# Shaping a helical minibinder against an HMG box

The binder covered a largely helical face of an HMG box domain-containing protein from Chytriomycetaceae. Aromatic side chains and small glycines lay along this surface, bordered by lysines and arginines.

Target sequence: MPKATKTKPSKAKPAKAKKDPNAPKKALSAYLLFANDNRARIREENPDASFGQIGKLLGAEWKEATEATKQKYSALQEKDKARYAKAMSSYTPGEEAEKSEEEAEAPADDDDDE

Starting binder, 75 residues in three helices: SSSSEEQFLQEVIEYFQEAVENNGGSDADTLEEIHDFLMKVIKEELRKFKDRRLIRKARRVLYKKYKKLKKKIKQ

Structure prediction before any mutation:
């Protein structure tokens, strides 16, 4: 009697990596750069706010931001695009060791069964 | 009861839509950036609870919303 019909790798098939974890991270938009700068502070100022309420607070602050602030983050977005373009020109699909470790961290954690 | 879980997943979807509106539009690069940003945020929020099941459900809901929006702009 075969003990387990299953050596079936139903545990999340590690070969299912459809994402390319070694691709450089895309440039952030102006709003996301603003959110990165401000989310931690808003969480500390509103410790009882829910996940969605923090998102609404971030959106409201962005909508009320001055044009100078929006232009500041638009300029930062342009700089981030330049960094992404340079990263893409240095990006080698065969060089998976160093860049993929940081970016693939999330999906590799998902496959643990124990 | 799973009603608080459904409420959280609904907040994830709404946050995605708000981020798209705050960006003033959606192209494929922007949608991917919002998706990755929200995954990072969700992991931070749920890390202290060690709730891998809820993180996995949130990831699926978020990815489903992302794919739906991405198909619309390919039109």
């Amino acid at each position: 009697m075969p003990k387990a019909t299953k050596t079936k790798p139903s545990k999340a098939k590690p070969a299912k990596a459809k994402k390319d974890p070694n691709a450089p991270k895309k440039a952030l938009s102006a709003y996301l750069l603003f959110a990165n700068d401000n989310r931690a502070r808003i969480r500390e100022e509103n410790p009882d706010a829910s996940f969605g309420q923090i998102g609404k607070l971030l959106g409201a602050e962005w909508k009320e931001a001055t044009e100078a602030t929006k232009q500041k983050y638009s300029a930062l977005q342009e700089k981030d695009k330049a960094r992404y373009a340079k990263a893409m020109s240095s990006y080698t699909p065969g060089e998976e060791a160093e860049k993929s470790e940081e970016e693939a961290e999330a999906p590799a954690d998902d496959d643990d069964d124990e | 009861s799973s009603s608080s879980e459904e409420q959280f997943l609904q907040e994830v979807i709404e946050y995605f839509q708000e981020a798209v509106e705050n960006n003033g539009g959606s192209d494929a690069d922007t949608l991917e950036e919002i998706h990755d940003f929200l995954m990072k945020v969700i992991k931070e929020e749920l890390r202290k609870f060690k709730d891998r099941r809820l993180i996995r459900k949130a990831r699926r809901v978020l990815y489903k919303k992302y794919k739906k929006l991405k198909k619309k702009i390919k039109q």

All structures and effects here came from a prediction model and may not reflect real binding. Each mutant carried one or more swaps in the binder and was compared with the running best, initially the starting design.

## The patch around target F51 and G52

The first mutant combined E11D, Y15N, K40D and Y63R. Binder E11 had hydrogen-bonded to the backbone of target G52, Y15 had rested on target F51 and G55, and the other two had no steady contact. Predicted target engagement improved, and this became the running best. The binder shifted, with D11 keeping the G52 bond and adding one to target S50, and N15 bonding to the F51 backbone. Binder E18 also paired with target K63. Short polar side chains plausibly suited the exposed backbone, though no swap was tested alone.

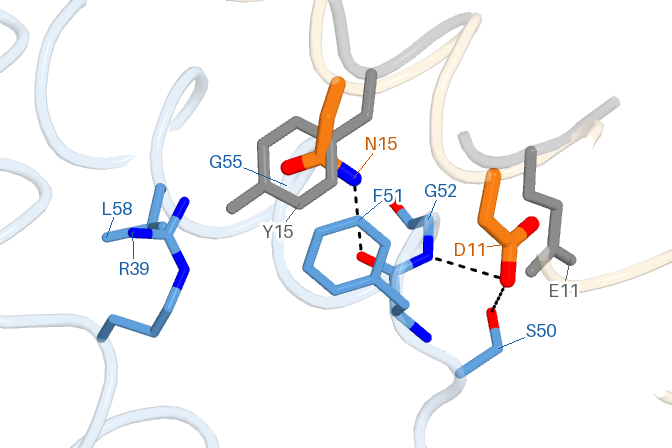
E11D and Y15N near target S50, F51 and G52, with old side chains gray, new ones orange and target residues blue. These views use one predicted model apiece and draw its polar contacts as dashes; the text goes by what most predictions agree on, which may be fewer bonds.

V41M replaced a helix 2 valine lying against target R39 and F51. Predicted binding came out weaker. Methionine touched the same residues, so the contacts did not explain the loss.

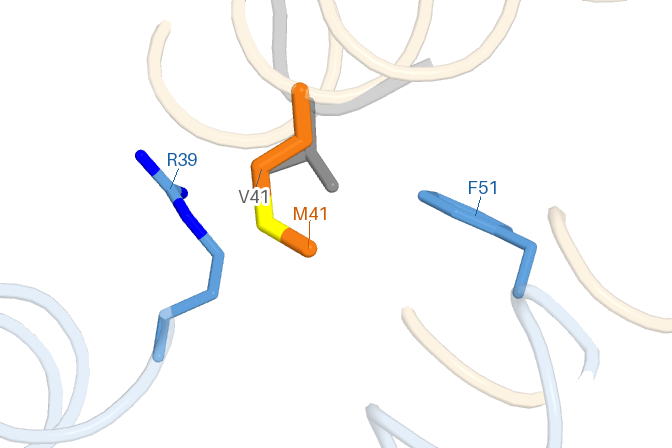
V41M beside target R39 and F51.

F8V, N22D, E45D and K48I came together. Binder F8 had touched target F51, and N22 had met target Y31, W62 and K63. E45 had touched F51 and formed a salt bridge with target R43, which binder K48 also approached. The combination was a large setback for predicted binding. The model could not place the mutant reliably, leaving the responsible swap unknown.

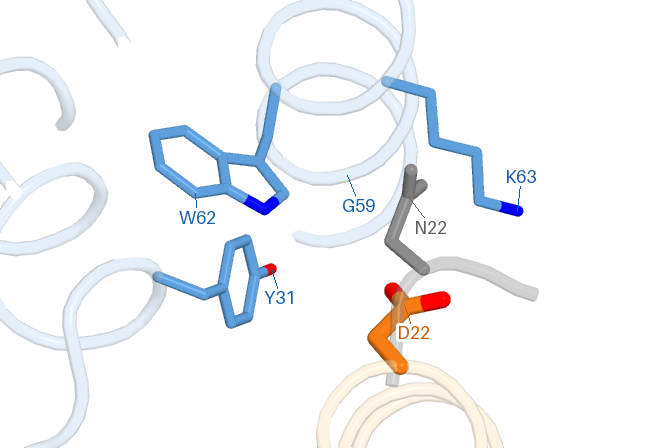
N22D among target Y31, G59, W62 and K63.

D11F, F37I and R63I replaced the aspartate bonded to target S50 and G52, a ring lying on target L28, L32 and N36, and an arginine without a steady partner. Predicted affinity fell sharply. No dependable pose emerged, but phenylalanine could not have made the aspartate's hydrogen bonds, and isoleucine offered less surface than the ring it replaced.

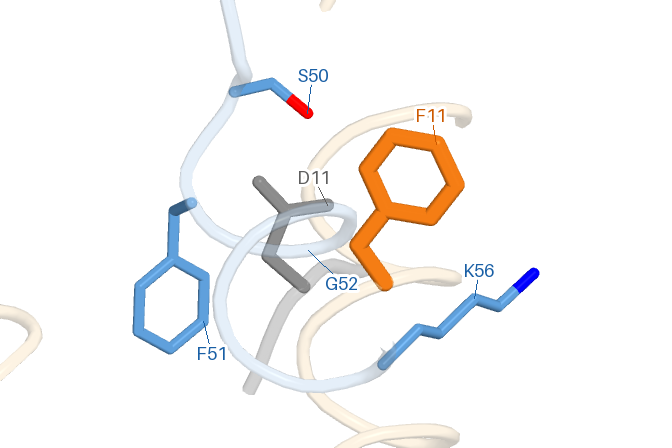
D11F near target S50, F51, G52 and K56.

N15Y and E45M replaced the asparagine bonded to the target F51 backbone and the glutamate paired with target R43. In silico, the pair lowered affinity. Both new side chains touched F51, but the hydrogen bond and salt bridge were gone, suggesting that nonpolar contact was a poor substitute.

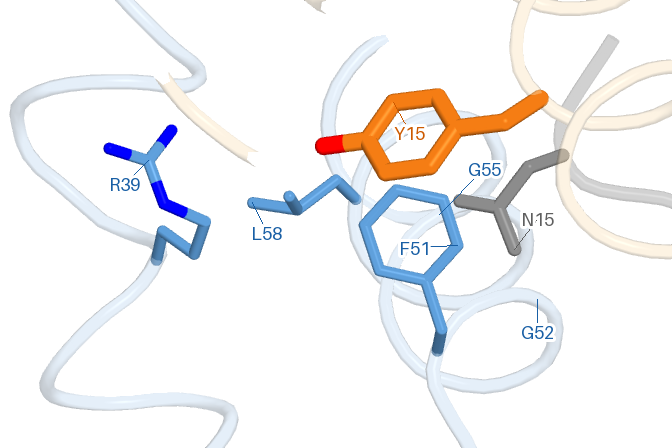
N15Y beside target F51, G52 and G55.

## Helix 1 and the stretch from target S50 to K63

E21W replaced a glutamate that formed a salt bridge with target K63. Predicted engagement was reduced. The tryptophan found no lasting partner, and the binder shifted, taking its E18 away from target G59. Losing the charge pair was a likely cause.

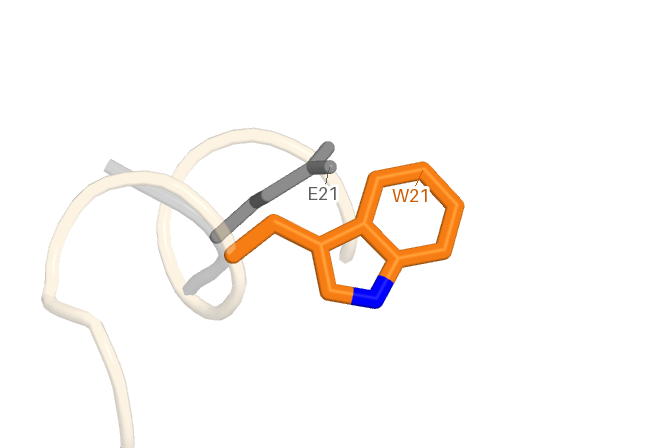
E21W, with the old binder laid onto the new pose and no target residue close enough to draw.

N15Y returned alongside E18A. Binder N15 had bonded to the target F51 backbone, while E18 had touched target G59 and paired with K63. Modelled binding came out weaker. Tyrosine lay on target F51 and G55, and alanine only grazed G55. Either lost polar link could have mattered.

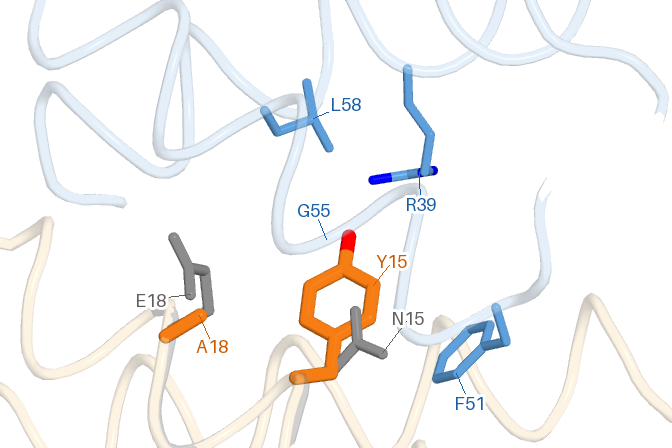
N15Y and E18A near target F51, G55 and L58, with the old binder laid onto the new pose.

N15I, E18W and V41F altered those same positions, plus the valine against target R39 and F51. Together they were a major setback for computed binding. The binder's placement became uncertain, perhaps because bulky nonpolar groups crowded the surface while removing polar links.

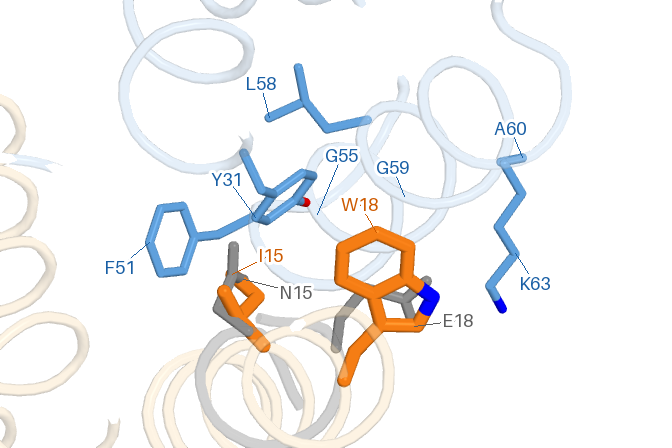
E18W and N15I near target F51, G55, G59 and K63, with the mutant laid onto the earlier pose.

D11Q and E18S replaced the acids that met target S50 and G52 at one end and K63 at the other. Expected affinity fell. Glutamine still bonded to the backbone of target F51 and G52 but missed S50, while serine only brushed G55. Giving up negative charge on this basic surface may have been costly.

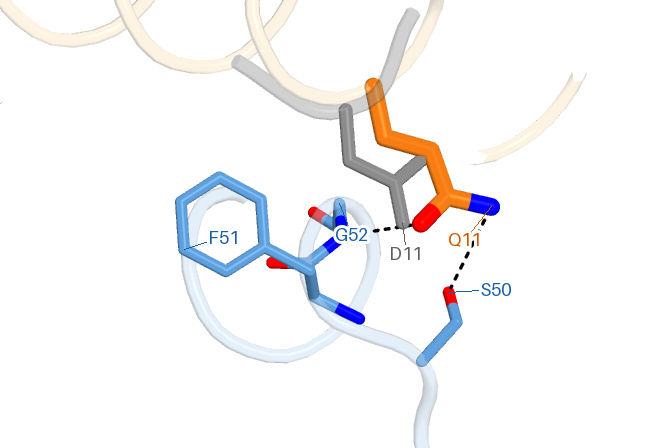
D11Q beside target S50, F51 and G52.

D11R changed only the aspartate bonded to target S50 and G52. In silico, it lowered affinity greatly. Arginine touched G52 without either hydrogen bond, and binder N15 lost its hold on target F51. A long, positive side chain apparently disturbed its neighbours as well as its own site.

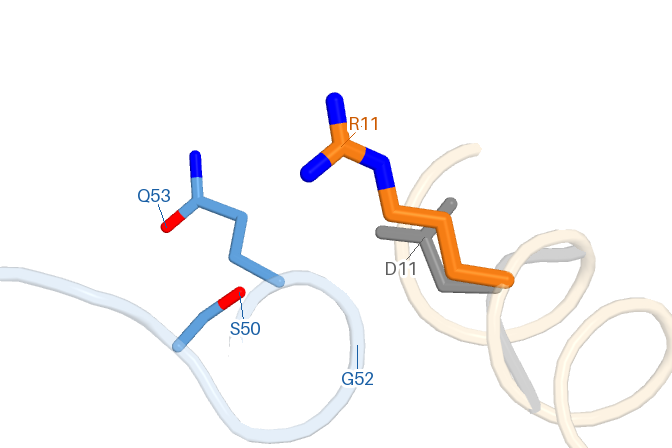
D11R near target S50, G52 and Q53, with the old binder laid onto the new pose.

E14L replaced a glutamate that only skimmed target G52 and K56. Predicted engagement improved, making this the running best. Leucine settled against both residues, probably covering the glycine and the hydrocarbon stem of the lysine better than a charged group could.

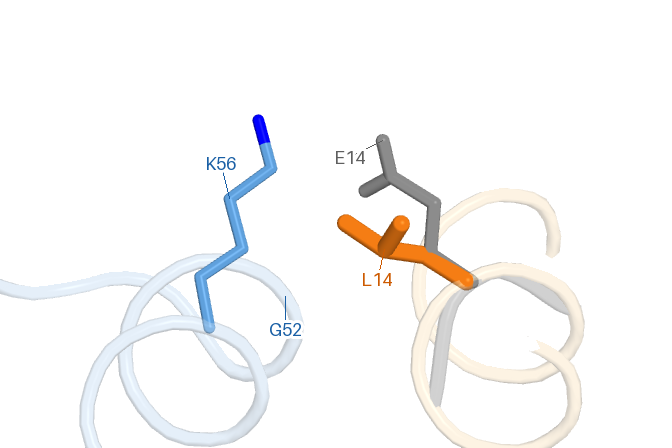
E14L beside target G52 and K56, with the old binder laid onto the new pose.

## Both flanks of target F51

E45G removed the side chain that paired with target R43 and touched F51. Predicted binding came out weaker. Glycine made no steady contact and the pose moved. As methionine and glycine both lacked the salt bridge, its loss was a reasonable explanation, although glycine could also have loosened the helix.

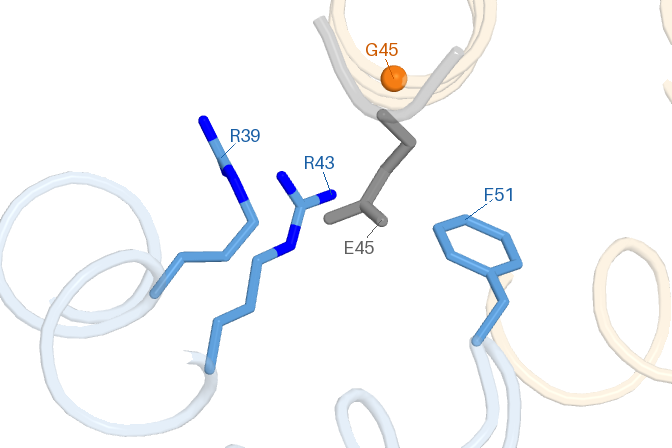
E45G near target R39, R43 and F51.

The next mutant carried D11L, D29E, R53K and R60N. Binder D11 had bonded to target S50 and G52, R60 had paired with D111 in the target's acidic tail, and the other two had no stable partner. The set was a severe setback for modelled binding. Leucine merely touched G52, the tail contact vanished, and binder N15 switched its bond from target F51 to G52 in a shifted pose. The result resembled that of D11R, but could not be assigned to one swap.

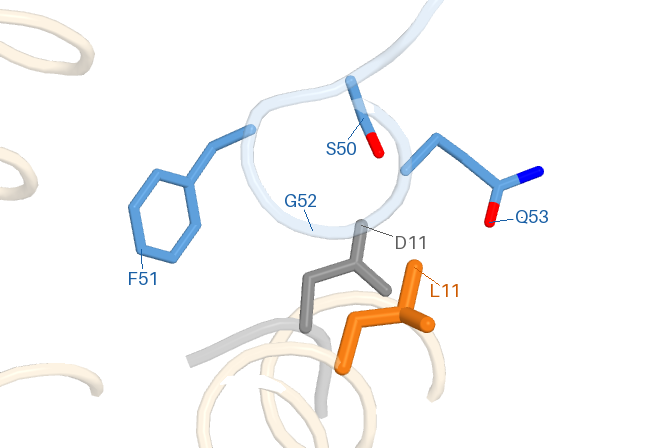
D11L near target S50, F51, G52 and Q53.

N15Y and I34V replaced the asparagine bonded to target F51 and an isoleucine resting on target L32. Predicted affinity fell steeply. Valine scarcely reached L32, tyrosine lay on F51 and G55, and the displaced binder lost the hydrogen bonds from its D11. The large ring may have held helix 1 off the target backbone, with the smaller valine possibly adding to the loss.

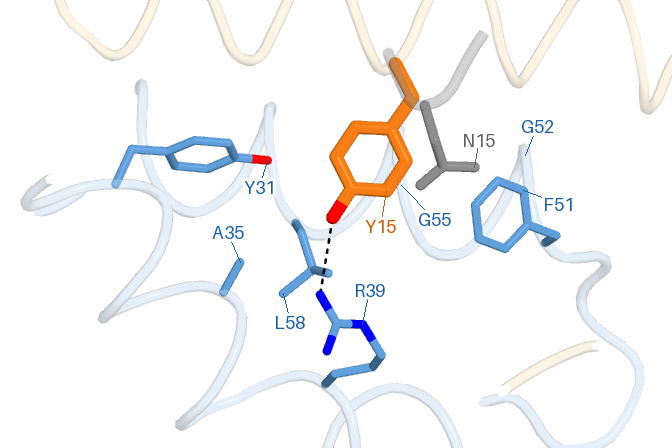
N15Y near target F51, G52, G55 and L58.

## The loop around target S29

N23S and E33A replaced an asparagine hydrogen-bonded to target S29 and a glutamate in faint contact with target A27, S29 and L32. In silico, the pair raised affinity, and it joined the running best. Serine kept the S29 bond, while alanine lightly touched target K26 through L28, and L32. Smaller side chains may have let the binder reseat: its N22 gained a backbone bond to target W62 and its F37 reached target A35, although D11 let go of target S50.

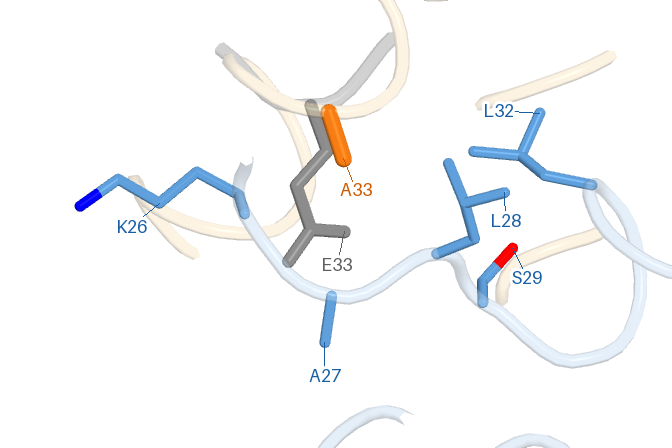
E33A beside target K26, A27, L28, S29 and L32.

## The central patch and the binder's outer surface

D11W replaced the aspartate, which still touched target F51 and bonded to the G52 backbone. Predicted engagement was greatly reduced. Tryptophan leaned on target S50 and G52 without that bond. Binder N15 lost its own backbone bond and L14 left target K56, again suggesting that bulk here disrupted nearby contacts.

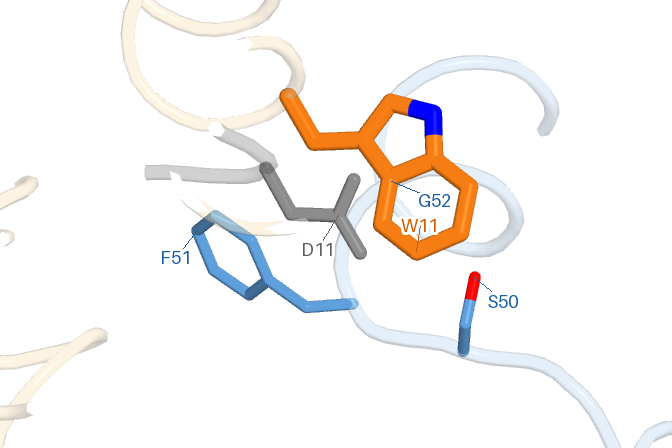
D11W beside target S50, F51 and G52.

L14I, V41L and K67R came next. Binder L14 had rested on target G52 and K56, V41 had met target R39 and F51, and K67 had paired with target E105. Computed binding came out stronger, and all three were carried forward. Isoleucine and leucine kept their predecessors' partners, while arginine had none. The pose shifted, restoring the bond from binder D11 to target S50 and bringing E21 against target K63. A closer fit was plausible, but no single swap could take the credit.

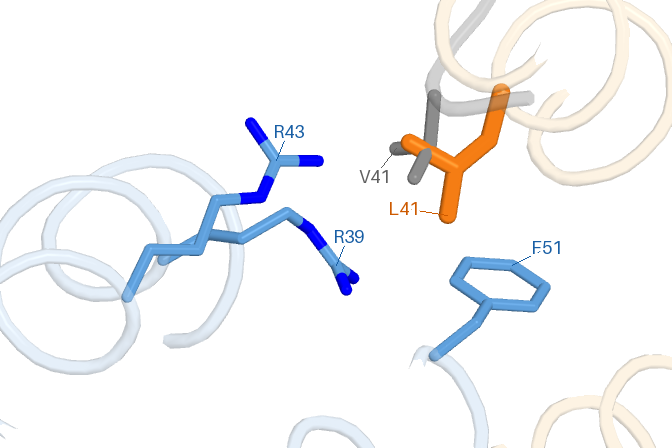
V41L near target R39, R43 and F51.

A28E, K43R and I55L changed binder residues with no steady target contact. They were a neutral change for predicted binding and were not kept. The new side chains also stayed clear of the target, which probably explained the small effect, even though binder V12 lost touch with target F51.

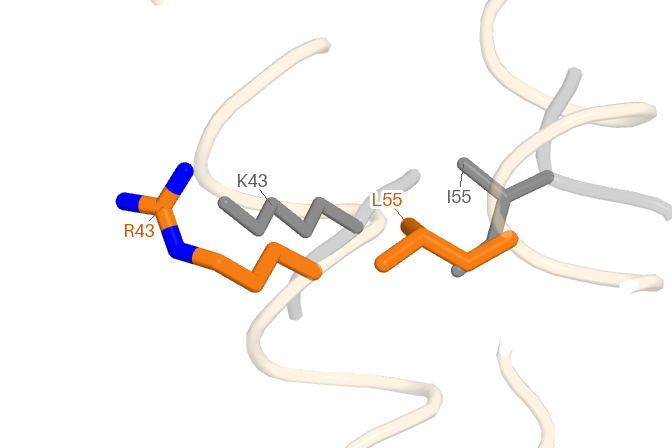
Binder swaps K43R and I55L, with no target residue close enough to draw.

## What this surface wants from a binder

The overall best was the mutant that added L14I, V41L and K67R, and it was predicted to bind far better than the start, with a confidently modelled interface. It also retained E11D, Y15N, N23S, E33A, K40D and Y63R.

Final binder: SSSSEEQFLQDVIINFQEAVENSGGSDADTLEAIHDFLMDLIKEELRKFKDRRLIRKARRVLRKKYRKLKKKIKQ

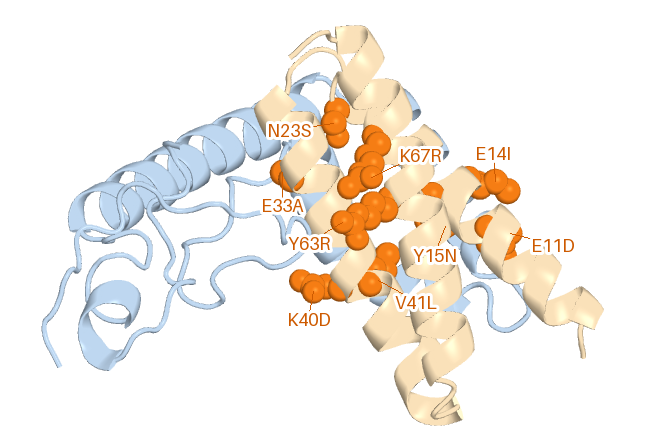
The final complex, with the target pale blue, the binder pale orange and side chains that differ from the start as orange spheres.

The predictions favored a nonpolar surround for target F51, supplied by binder F8, V12 and L41, with short polar side chains reaching the adjacent backbone. Aspartate at binder position 11 had the strongest support, since every replacement fared worse, including arginine and tryptophan tested alone. Asparagine was favored at 15, though it was only ever changed alongside other swaps. Position 14 suited a branched nonpolar side chain over target G52 and K56.

Around this centre, the predictions favored acids facing basic residues: binder E18 and E21 toward target K63, and E45 toward target R43. Binder D29, E32, D36 and D40 met the lysines of the target's loop, though their contributions were not isolated. Binder F37 covered target L32, N22 lay against target Y31 and W62, and small residues at 23 and 33 were favored as a pair.

The changes to avoid, by these predictions, were bulk or positive charge at binder position 11, large nonpolar groups at 15, methionine at 41, and removal of the acids at 18, 21 and 45.